The binder covers a mostly helical face of Protein SDA1 from Geodia barretti, where leucines, isoleucines and a cysteine form a greasy patch bordered by arginines.

Target sequence: MVDSSRQRNRLPSNLPQLQNLIKRDPIAYRDEFMQQYQHYQSLLELLIHSPAQDSPHFSEILMFIGQVMRCYPEELSSYPEQLKQLLQTHSSLLHPDVRITLCRVLILLRNKGMIEPSFIPEVMESSESSDSDMDWRNEEDDLHLNL

Starting minibinder, 80 residues: SSRFERKADAVLEVFEQFEEEFESSSDDDDDDDDDELYELRQYLSYYENNGIIDKKSIRKFAKSYSDRFQFVIYLMLLVL

Here is the predicted structure of the unmutated complex.
């Protein structure tokens, strides 16, 4: 049985130190990264079930994953999409600190060139040419469009 | 008017976060980026004061901004 606790006696909850270790040797610290990513997924499921909770640790893990995404591009290829969908479906339910952290991570990923500038357009953007003549100032009644 | 502030709160939070990152990363950038930042700030203040921050207004002016600013403006659309 392989020793799963090869964390070298470093603090597992010390994300800035883990981040630096990963950037120097991503292969050696892949298991520690995967533990944090699984923890993120567990916290994400709890948050969706109880979105009003304050989650400062979740915000820390969000930023940590964004900082190391370049080191694990295949494992994290769906990460930006997860953040975008969380904003699209739960933005009004999320704690404000979590919501702004999601945006901060997406800005970070864009600044690092890891997502395209067009990553954020809504799906309706592909059909926007038919809506360009609509009442741009009538925000409350997009219902006029559904005749 | 507190209802307009609720809709605008998320948009302004995104802008403030971008403003913070912009200042820390753009010390060597030219004045054109500062002009775009100032213009976007004025635009958001105008819409906040008049209670008309909505997706259509933000989308309409996004196309006139550079790629860096378009991205953050599209993020504003996501939180709205």
């Amino acid at each position: 049985m392989v020793d799963s606790s090869r964390q070298r006696n470093r603090l597992p909850s010390n994300l800035p130190q883990l981040q630096n270790l990963i950037k120097r040797d991503p292969i050696a610290y892949r298991d520690e990264f995967m533990q944090q990513y699984q923890h993120y997924q567990s916290l994400l499921e709890l948050l969706i079930h109880s979105p009003a909770q304050d989650s400062p640790h979740f915000s820390e893990i969000l930023m940590f994953i964004g900082q190391v995404m370049r080191c694990y591009p295949e494992e994290l290829s769906s990460y930006p999409e997860q953040l975008k969908q969380l904003l699209q479906t739960h933005s009004s339910l999320l704690h404000p600190d979590v919501r702004i952290t999601l945006c901060r991570v997406l800005i970070l990923l864009r600044n690092k060139g890891m997502i395209e500038p067009s990553f954020i357009p809504e799906v309706m953007e592909s059909s926007e040419s038919s809506d360009s003549d609509m009442d741009w100032r009538n925000e409350e009644d997009d219902l006029h469009l559904n005749l | 008017s507190s209802r307009f502030e609720r809709k605008a709160d998320a948009v302004l939070e995104v802008f403030e976060q971008f403003e913070e990152e912009f200042e820390s990363s753009s010390d060597d950038d030219d004045d054109d980026d500062d002009d775009e930042l100032y213009e976007l700030r004025q635009y958001l203040s105008y819409y906040e004061n008049n209670g008309i921050i909505d997706k259509k207004s933000i989308r309409k002016f996004a196309k006139s901004y550079s790629d860096r600013f378009q991205f953050v403006i599209y993020l504003m659309l996501l939180v709205l």

The starting binder lays helices 1 and 4 across target residues including Ile100, Cys103, Leu106, Ile107 and Ile120. Residues numbered above 80 belong to the target, and the rest to the binder unless stated otherwise. All structures and binding outcomes here are computed, not measured. Each mutant is built on, and compared with, the template: the best design so far.

## Mutant 1

Is Q17I a gain, a loss or neutral for binding?

Prediction: Gain. On helix 1, Gln17 rests only against target Arg104. Isoleucine also reaches Ile100 and Ile107, probably a better match for those nonpolar neighbours. Q17I enters the template.

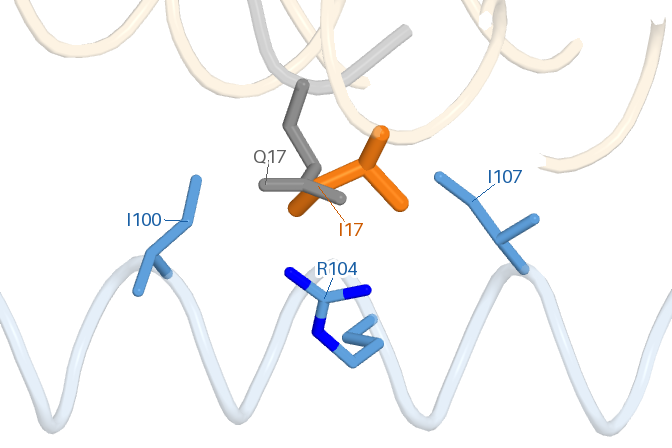
Q17I beside target Ile100, Arg104 and Ile107, with the old side chain gray, the new one orange and target residues blue. Here and below, any dashes link polar atoms that lie close in one sampled model; the text follows the consensus of the predictions, so the two can differ.

## Mutant 2

What does Y43F do to affinity?

Prediction: Lowers it. Neither side chain at this helix 2 position touches the target steadily. The binder shifts and Val79 leaves target Arg99, but the contacts do not explain why removing a hydroxyl matters. Tyr43 stays.

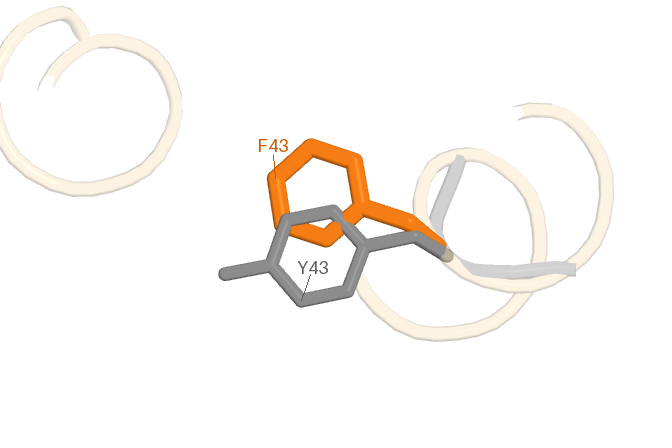
Y43F, with the old binder laid onto the new pose and no target residue near enough to draw.

## Mutant 3

Is Y74S expected to keep, gain or lose binding?

Prediction: Likely to keep it. Tyr74, on helix 4, lies against target Ile120 and Pro121. Serine gives up Pro121 but still touches Ile120 and hydrogen-bonds to its backbone, which may compensate. The template is unchanged.

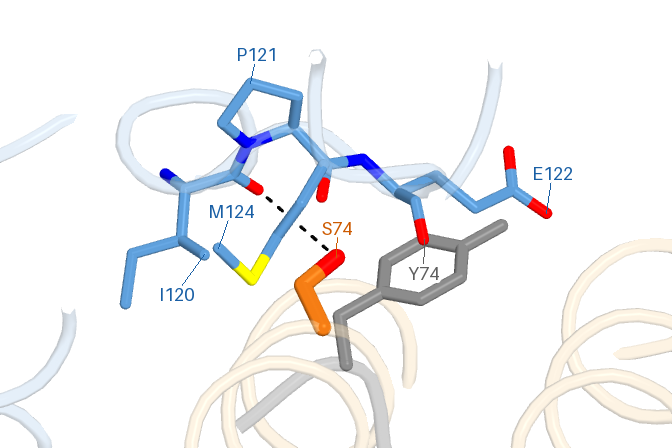
Y74S near target Ile120, Pro121, Glu122 and Met124.

## Mutant 4

In brief, how do I17E and K63E together affect binding?

Prediction: Strongly negative. No reliable binding arrangement emerges. Ile17 contacts target Ile100, Arg104 and Ile107, while Lys63, on helix 3, has no steady partner. A charge between the isoleucines is the likelier culprit, though neither substitution is tested alone. Both are dropped.

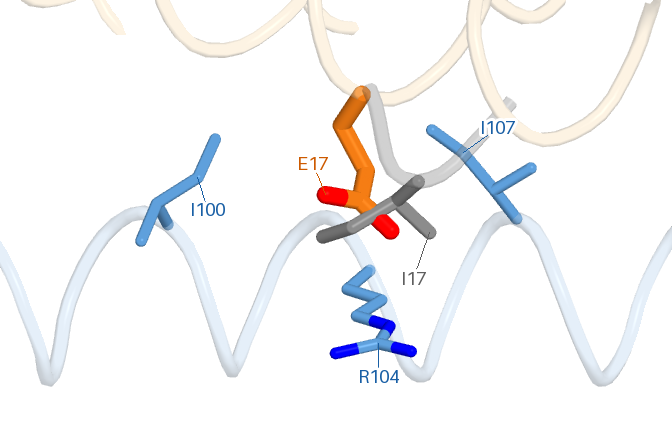
I17E with target Ile100, Arg104 and Ile107.

## Mutant 5

Imagine the template with only L75K changed: how would affinity compare?

Prediction: Much lower. Leu75, on helix 4, sits against target Cys103 and Ile107. With lysine the binder cannot be placed with confidence, plausibly because burying a charge there is costly. Leu75 stays.

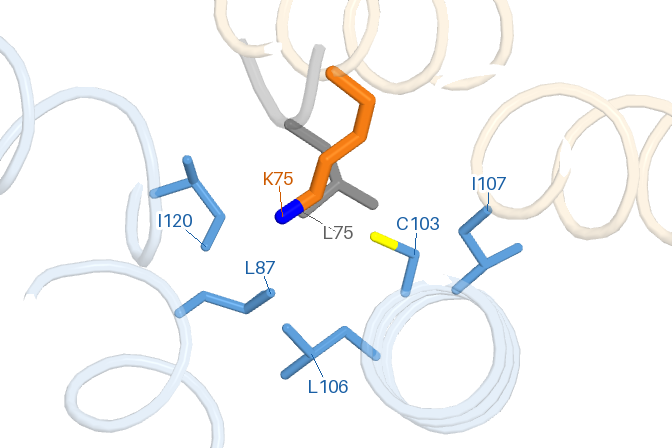
L75K laid onto the earlier pose, among target Leu87, Cys103, Leu106, Ile107 and Ile120.

## Mutant 6

Does E20D count as gain, loss or neutral?

Prediction: Loss. Glu20, on helix 1, forms a salt bridge with target Arg104. Aspartate, one carbon shorter, apparently cannot reach. The binder shifts, pairing Arg59 with target Glu125 but separating Val79 from Arg99. Glu20 stays.

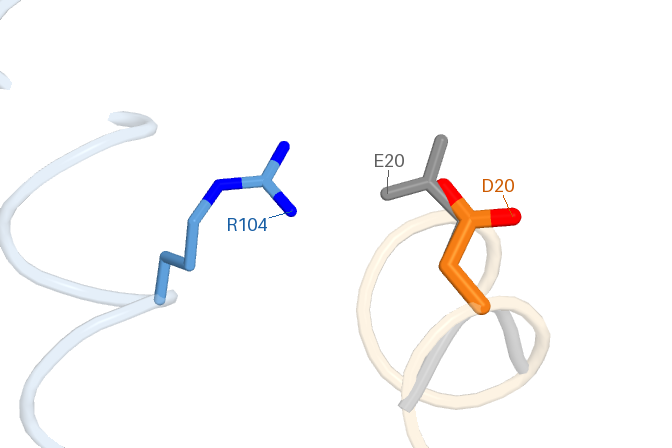
E20D and target Arg104, with the old binder laid onto the new pose.

## Mutant 7

What happens to affinity with L75W?

Prediction: It falls. Tryptophan trades target Cys103 and Ile107 for Lys84, Leu87, Leu106, Phe119, Ile120 and Pro121, with a hydrogen bond to the Phe119 backbone. Helix 4 gains other contacts too, but Val14 loses Cys103 and Ile17 loses both isoleucines. The bulky ring seems to pry helix 1 away. Leu75 stays.

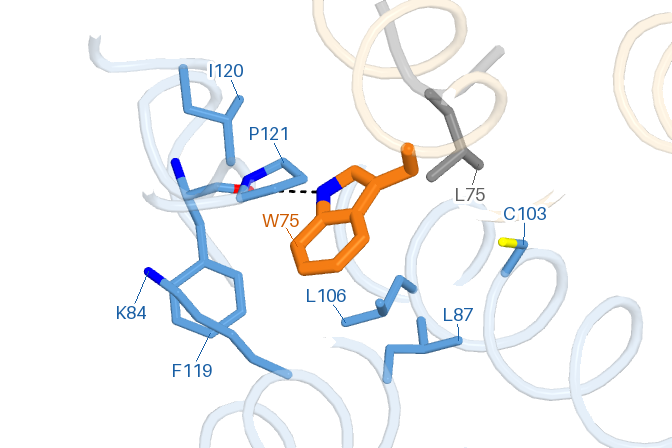
L75W among target Lys84, Leu87, Cys103, Leu106, Phe119, Ile120 and Pro121.

## Mutant 8

Should K7L with E13L keep, gain or lose binding?

Prediction: Likely to lose a great deal. In the template, Lys7 grazes target Ser92 and Glu13 leans on Ile100. The mutant has no dependable docking position. Helix 1 may need polar residues at these sites, but the blame cannot be divided. Neither substitution is kept.

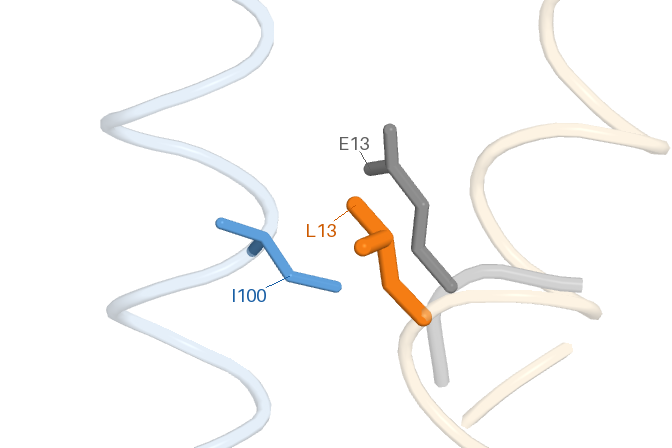
E13L laid onto the earlier pose, beside target Ile100.

## Mutant 9

What is the effect of Y74F on binding?

Prediction: Positive. The ring keeps target Ile120 and Pro121 and adds Lys84 and Phe119. As the binder shifts, Phe71 exchanges Pro117 for Phe119, and Leu78 leaves Ile120. Without its hydroxyl, the ring may settle more easily against nonpolar atoms. Y74F joins the template.

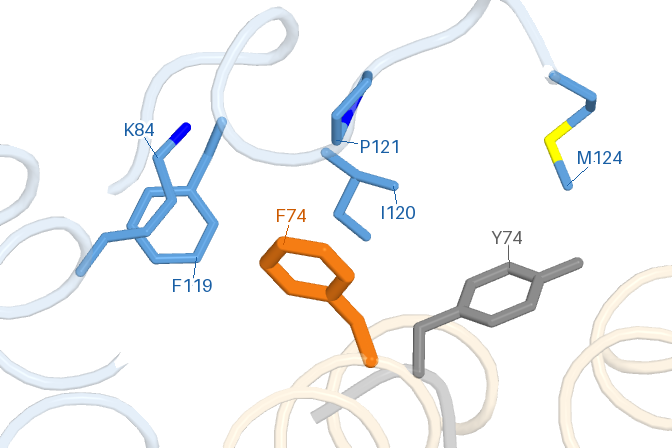
Y74F with target Lys84, Phe119, Ile120, Pro121 and Met124.

## Mutant 10

How would a version carrying F18W and F74Q compare in affinity?

Prediction: Lower. On helix 1, Trp18 presses against target Ile107, which Phe18 only brushes. Gln74 keeps Ile120 and adds Glu122 but loses Lys84, Phe119 and Pro121. Leu75 and Leu78 move onto Ile120, giving up Leu106 and a Ser91 hydrogen bond, respectively. Losing the ring at 74 may be responsible, but the substitutions are not separated. Both are dropped.

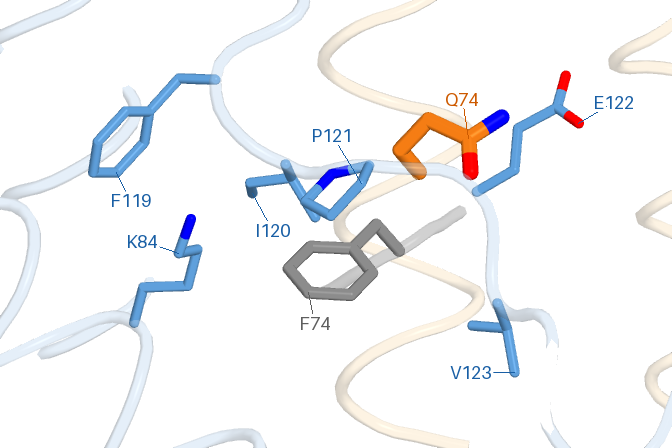
F74Q near target Lys84 and the stretch from Phe119 to Val123.

## Mutant 11

Is V72G a gain, a loss or neutral?

Prediction: Loss. Val72 only skims target Ile107; glycine makes no lasting contact, and the binder moves. So small a contact explains little, and glycine's flexibility may instead weaken helix 4. Val72 stays.

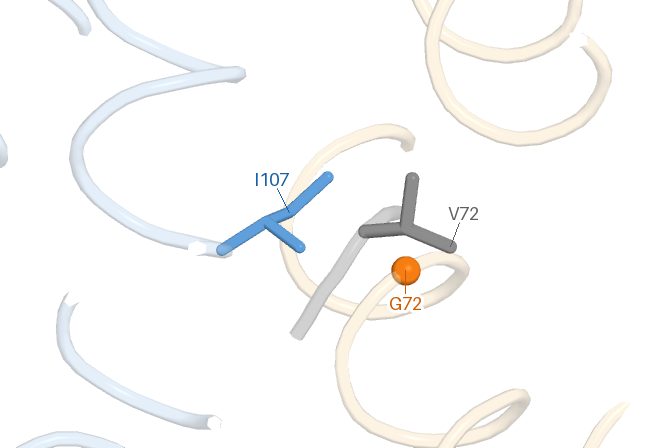
V72G beside target Ile107.

## Mutant 12

What does V79L do to affinity?

Prediction: Leaves it about unchanged. Val79, on helix 4, rests on target Arg99. Leucine also reaches Cys103 as the binder shifts, suggesting spare room but no clear reward for filling it. Val79 stays.

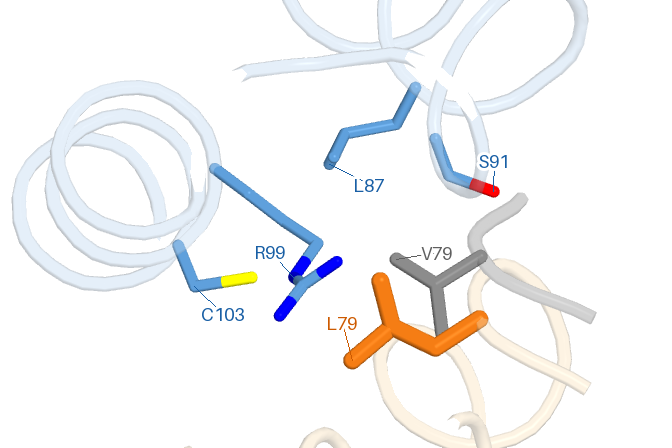
V79L with target Leu87, Ser91, Arg99 and Cys103.

## Mutant 13

Would V14Y keep, gain or lose binding?

Prediction: Likely to lose heavily. Val14, on helix 1, meets target Cys103. Tyrosine adds Ile100, but the binder moves and Ile17 loses Ile107, although Arg59 gains a salt bridge to Glu128. The ring is probably too large for the space. Val14 stays.

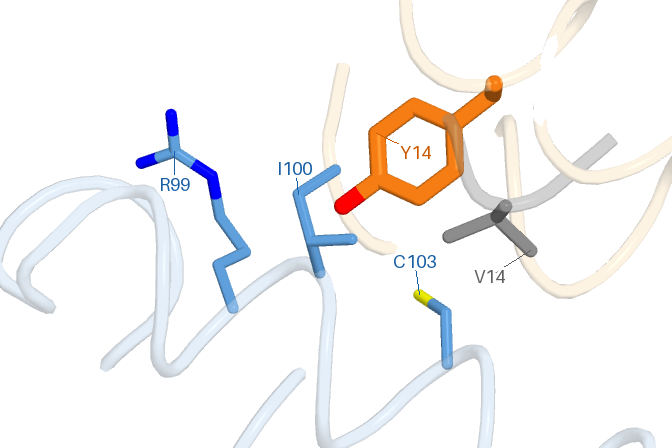
V14Y against target Arg99, Ile100 and Cys103.

## Mutant 14

How does F74W affect binding?

Prediction: Neutral. Tryptophan retains target Lys84, Phe119 and Ile120 and swaps Pro121 for Val123, while a shift brings Ala62 to Met124. This site appears to accept a larger ring without benefiting. Phe74 stays.

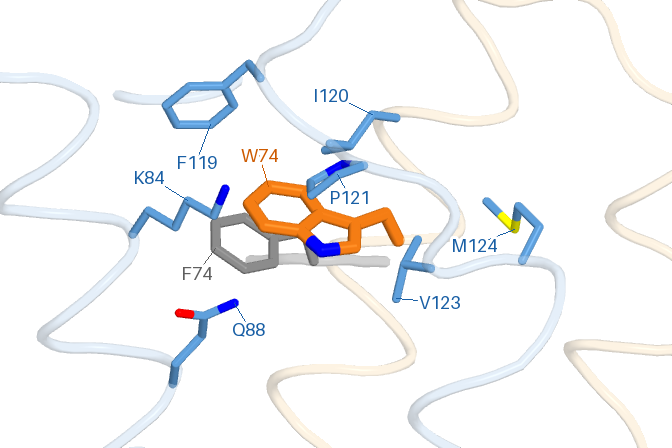
F74W among target Lys84, Gln88, Phe119, Ile120, Pro121, Val123 and Met124.

## Mutant 15

Imagine L75E as the only change: how would affinity compare?

Prediction: Much lower. Leu75 now touches target Cys103, Leu106 and Ile107, and glutamate leaves no credible model of the complex. Given the lysine result, this patch seems to reject either charge. Leu75 stays.

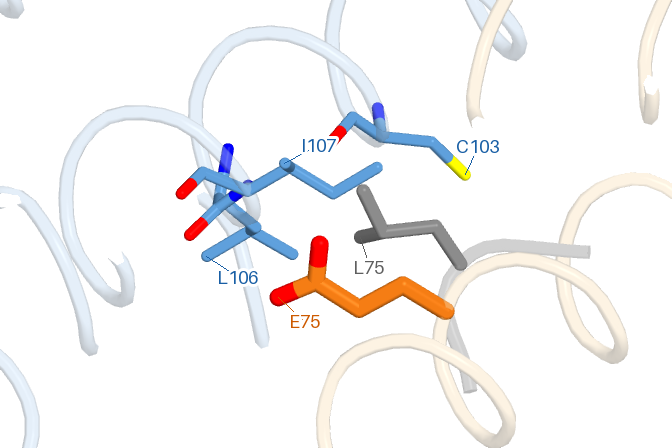
L75E with target Cys103, Leu106 and Ile107.

## Mutant 16

Are E13R and D67E together a gain, a loss or neutral?

Prediction: Gain. Arg13 keeps the contact with target Ile100 and adds a salt bridge to Asp97. Glu67, on helix 4, only grazes Arg110, as aspartate does. After a shift, Arg3 touches target Ala52 and hydrogen-bonds to its backbone, and Glu5 meets Pro96. The new charge pair is a plausible cause, though neither substitution is isolated. Both enter the template.

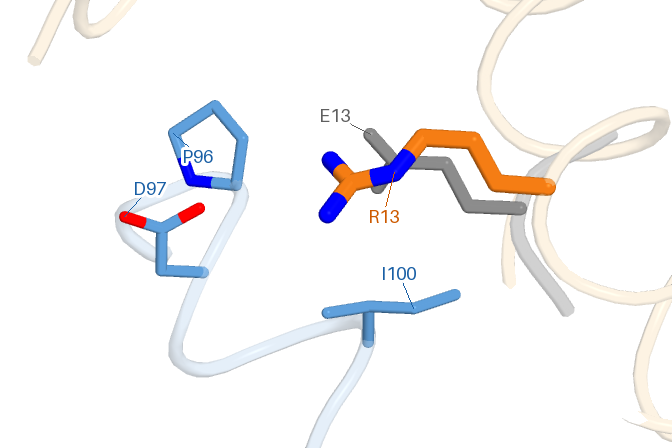
E13R near target Pro96, Asp97 and Ile100.

## Mutant 17

What does L75F do to affinity?

Prediction: Lowers it sharply. Phenylalanine keeps target Cys103, Leu106 and Ile107 and adds Leu87. Yet the binder shifts, Val14 loses Cys103, and Arg3 lets go of target Ala52. As with tryptophan, a ring here seems to displace helix 1. Leu75 stays.

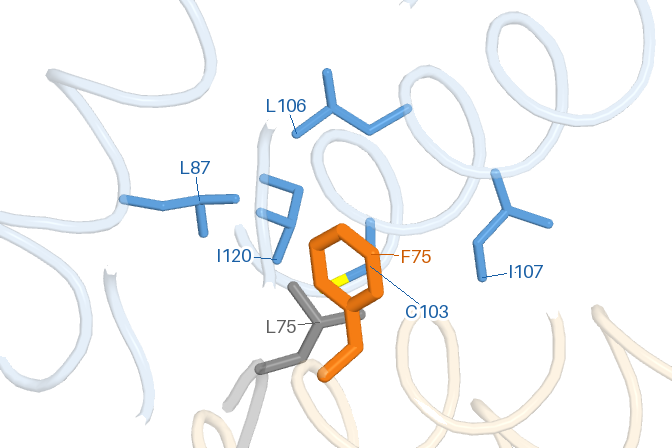
L75F among target Leu87, Cys103, Leu106, Ile107 and Ile120.

## The resulting design

The best design is mutant 16, carrying E13R, Q17I, D67E and Y74F. It is predicted to bind far better than the start, with a confidently modelled interface.

Final sequence: SSRFERKADAVLRVFEIFEEEFESSSDDDDDDDDDELYELRQYLSYYENNGIIDKKSIRKFAKSYSERFQFVIFLMLLVL

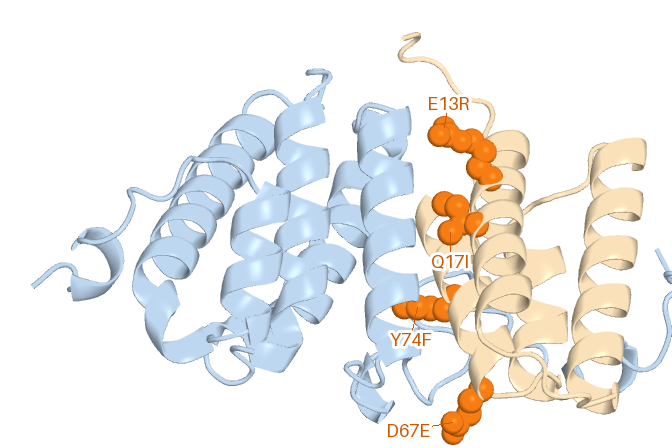
The final complex, with the target pale blue, the binder pale orange and side chains that differ from the start as orange spheres.

## What this target wants

The predictions favor a closely fitted aliphatic centre: Val14, Ile17 and Leu75 against target Ile100, Cys103, Leu106 and Ile107. Beside it, Phe71 spans Leu106 to Ile120, and Leu78 covers Leu87, though neither is varied here. Position 74 does best with phenylalanine or tryptophan against Phe119 and Ile120, and position 79 accepts valine or leucine.

At the rim, they favor long, complementary charges: Glu20 for target Arg104 and, less certainly, Arg13 for Asp97.

They disfavor rings at 14 or 75, charge at 75 and probably 17, glycine at 72, leucines at both 7 and 13, and removing the Tyr43 hydroxyl. Extra contacts from one large side chain are not expected to help when they cost helix 1 its hold on the target.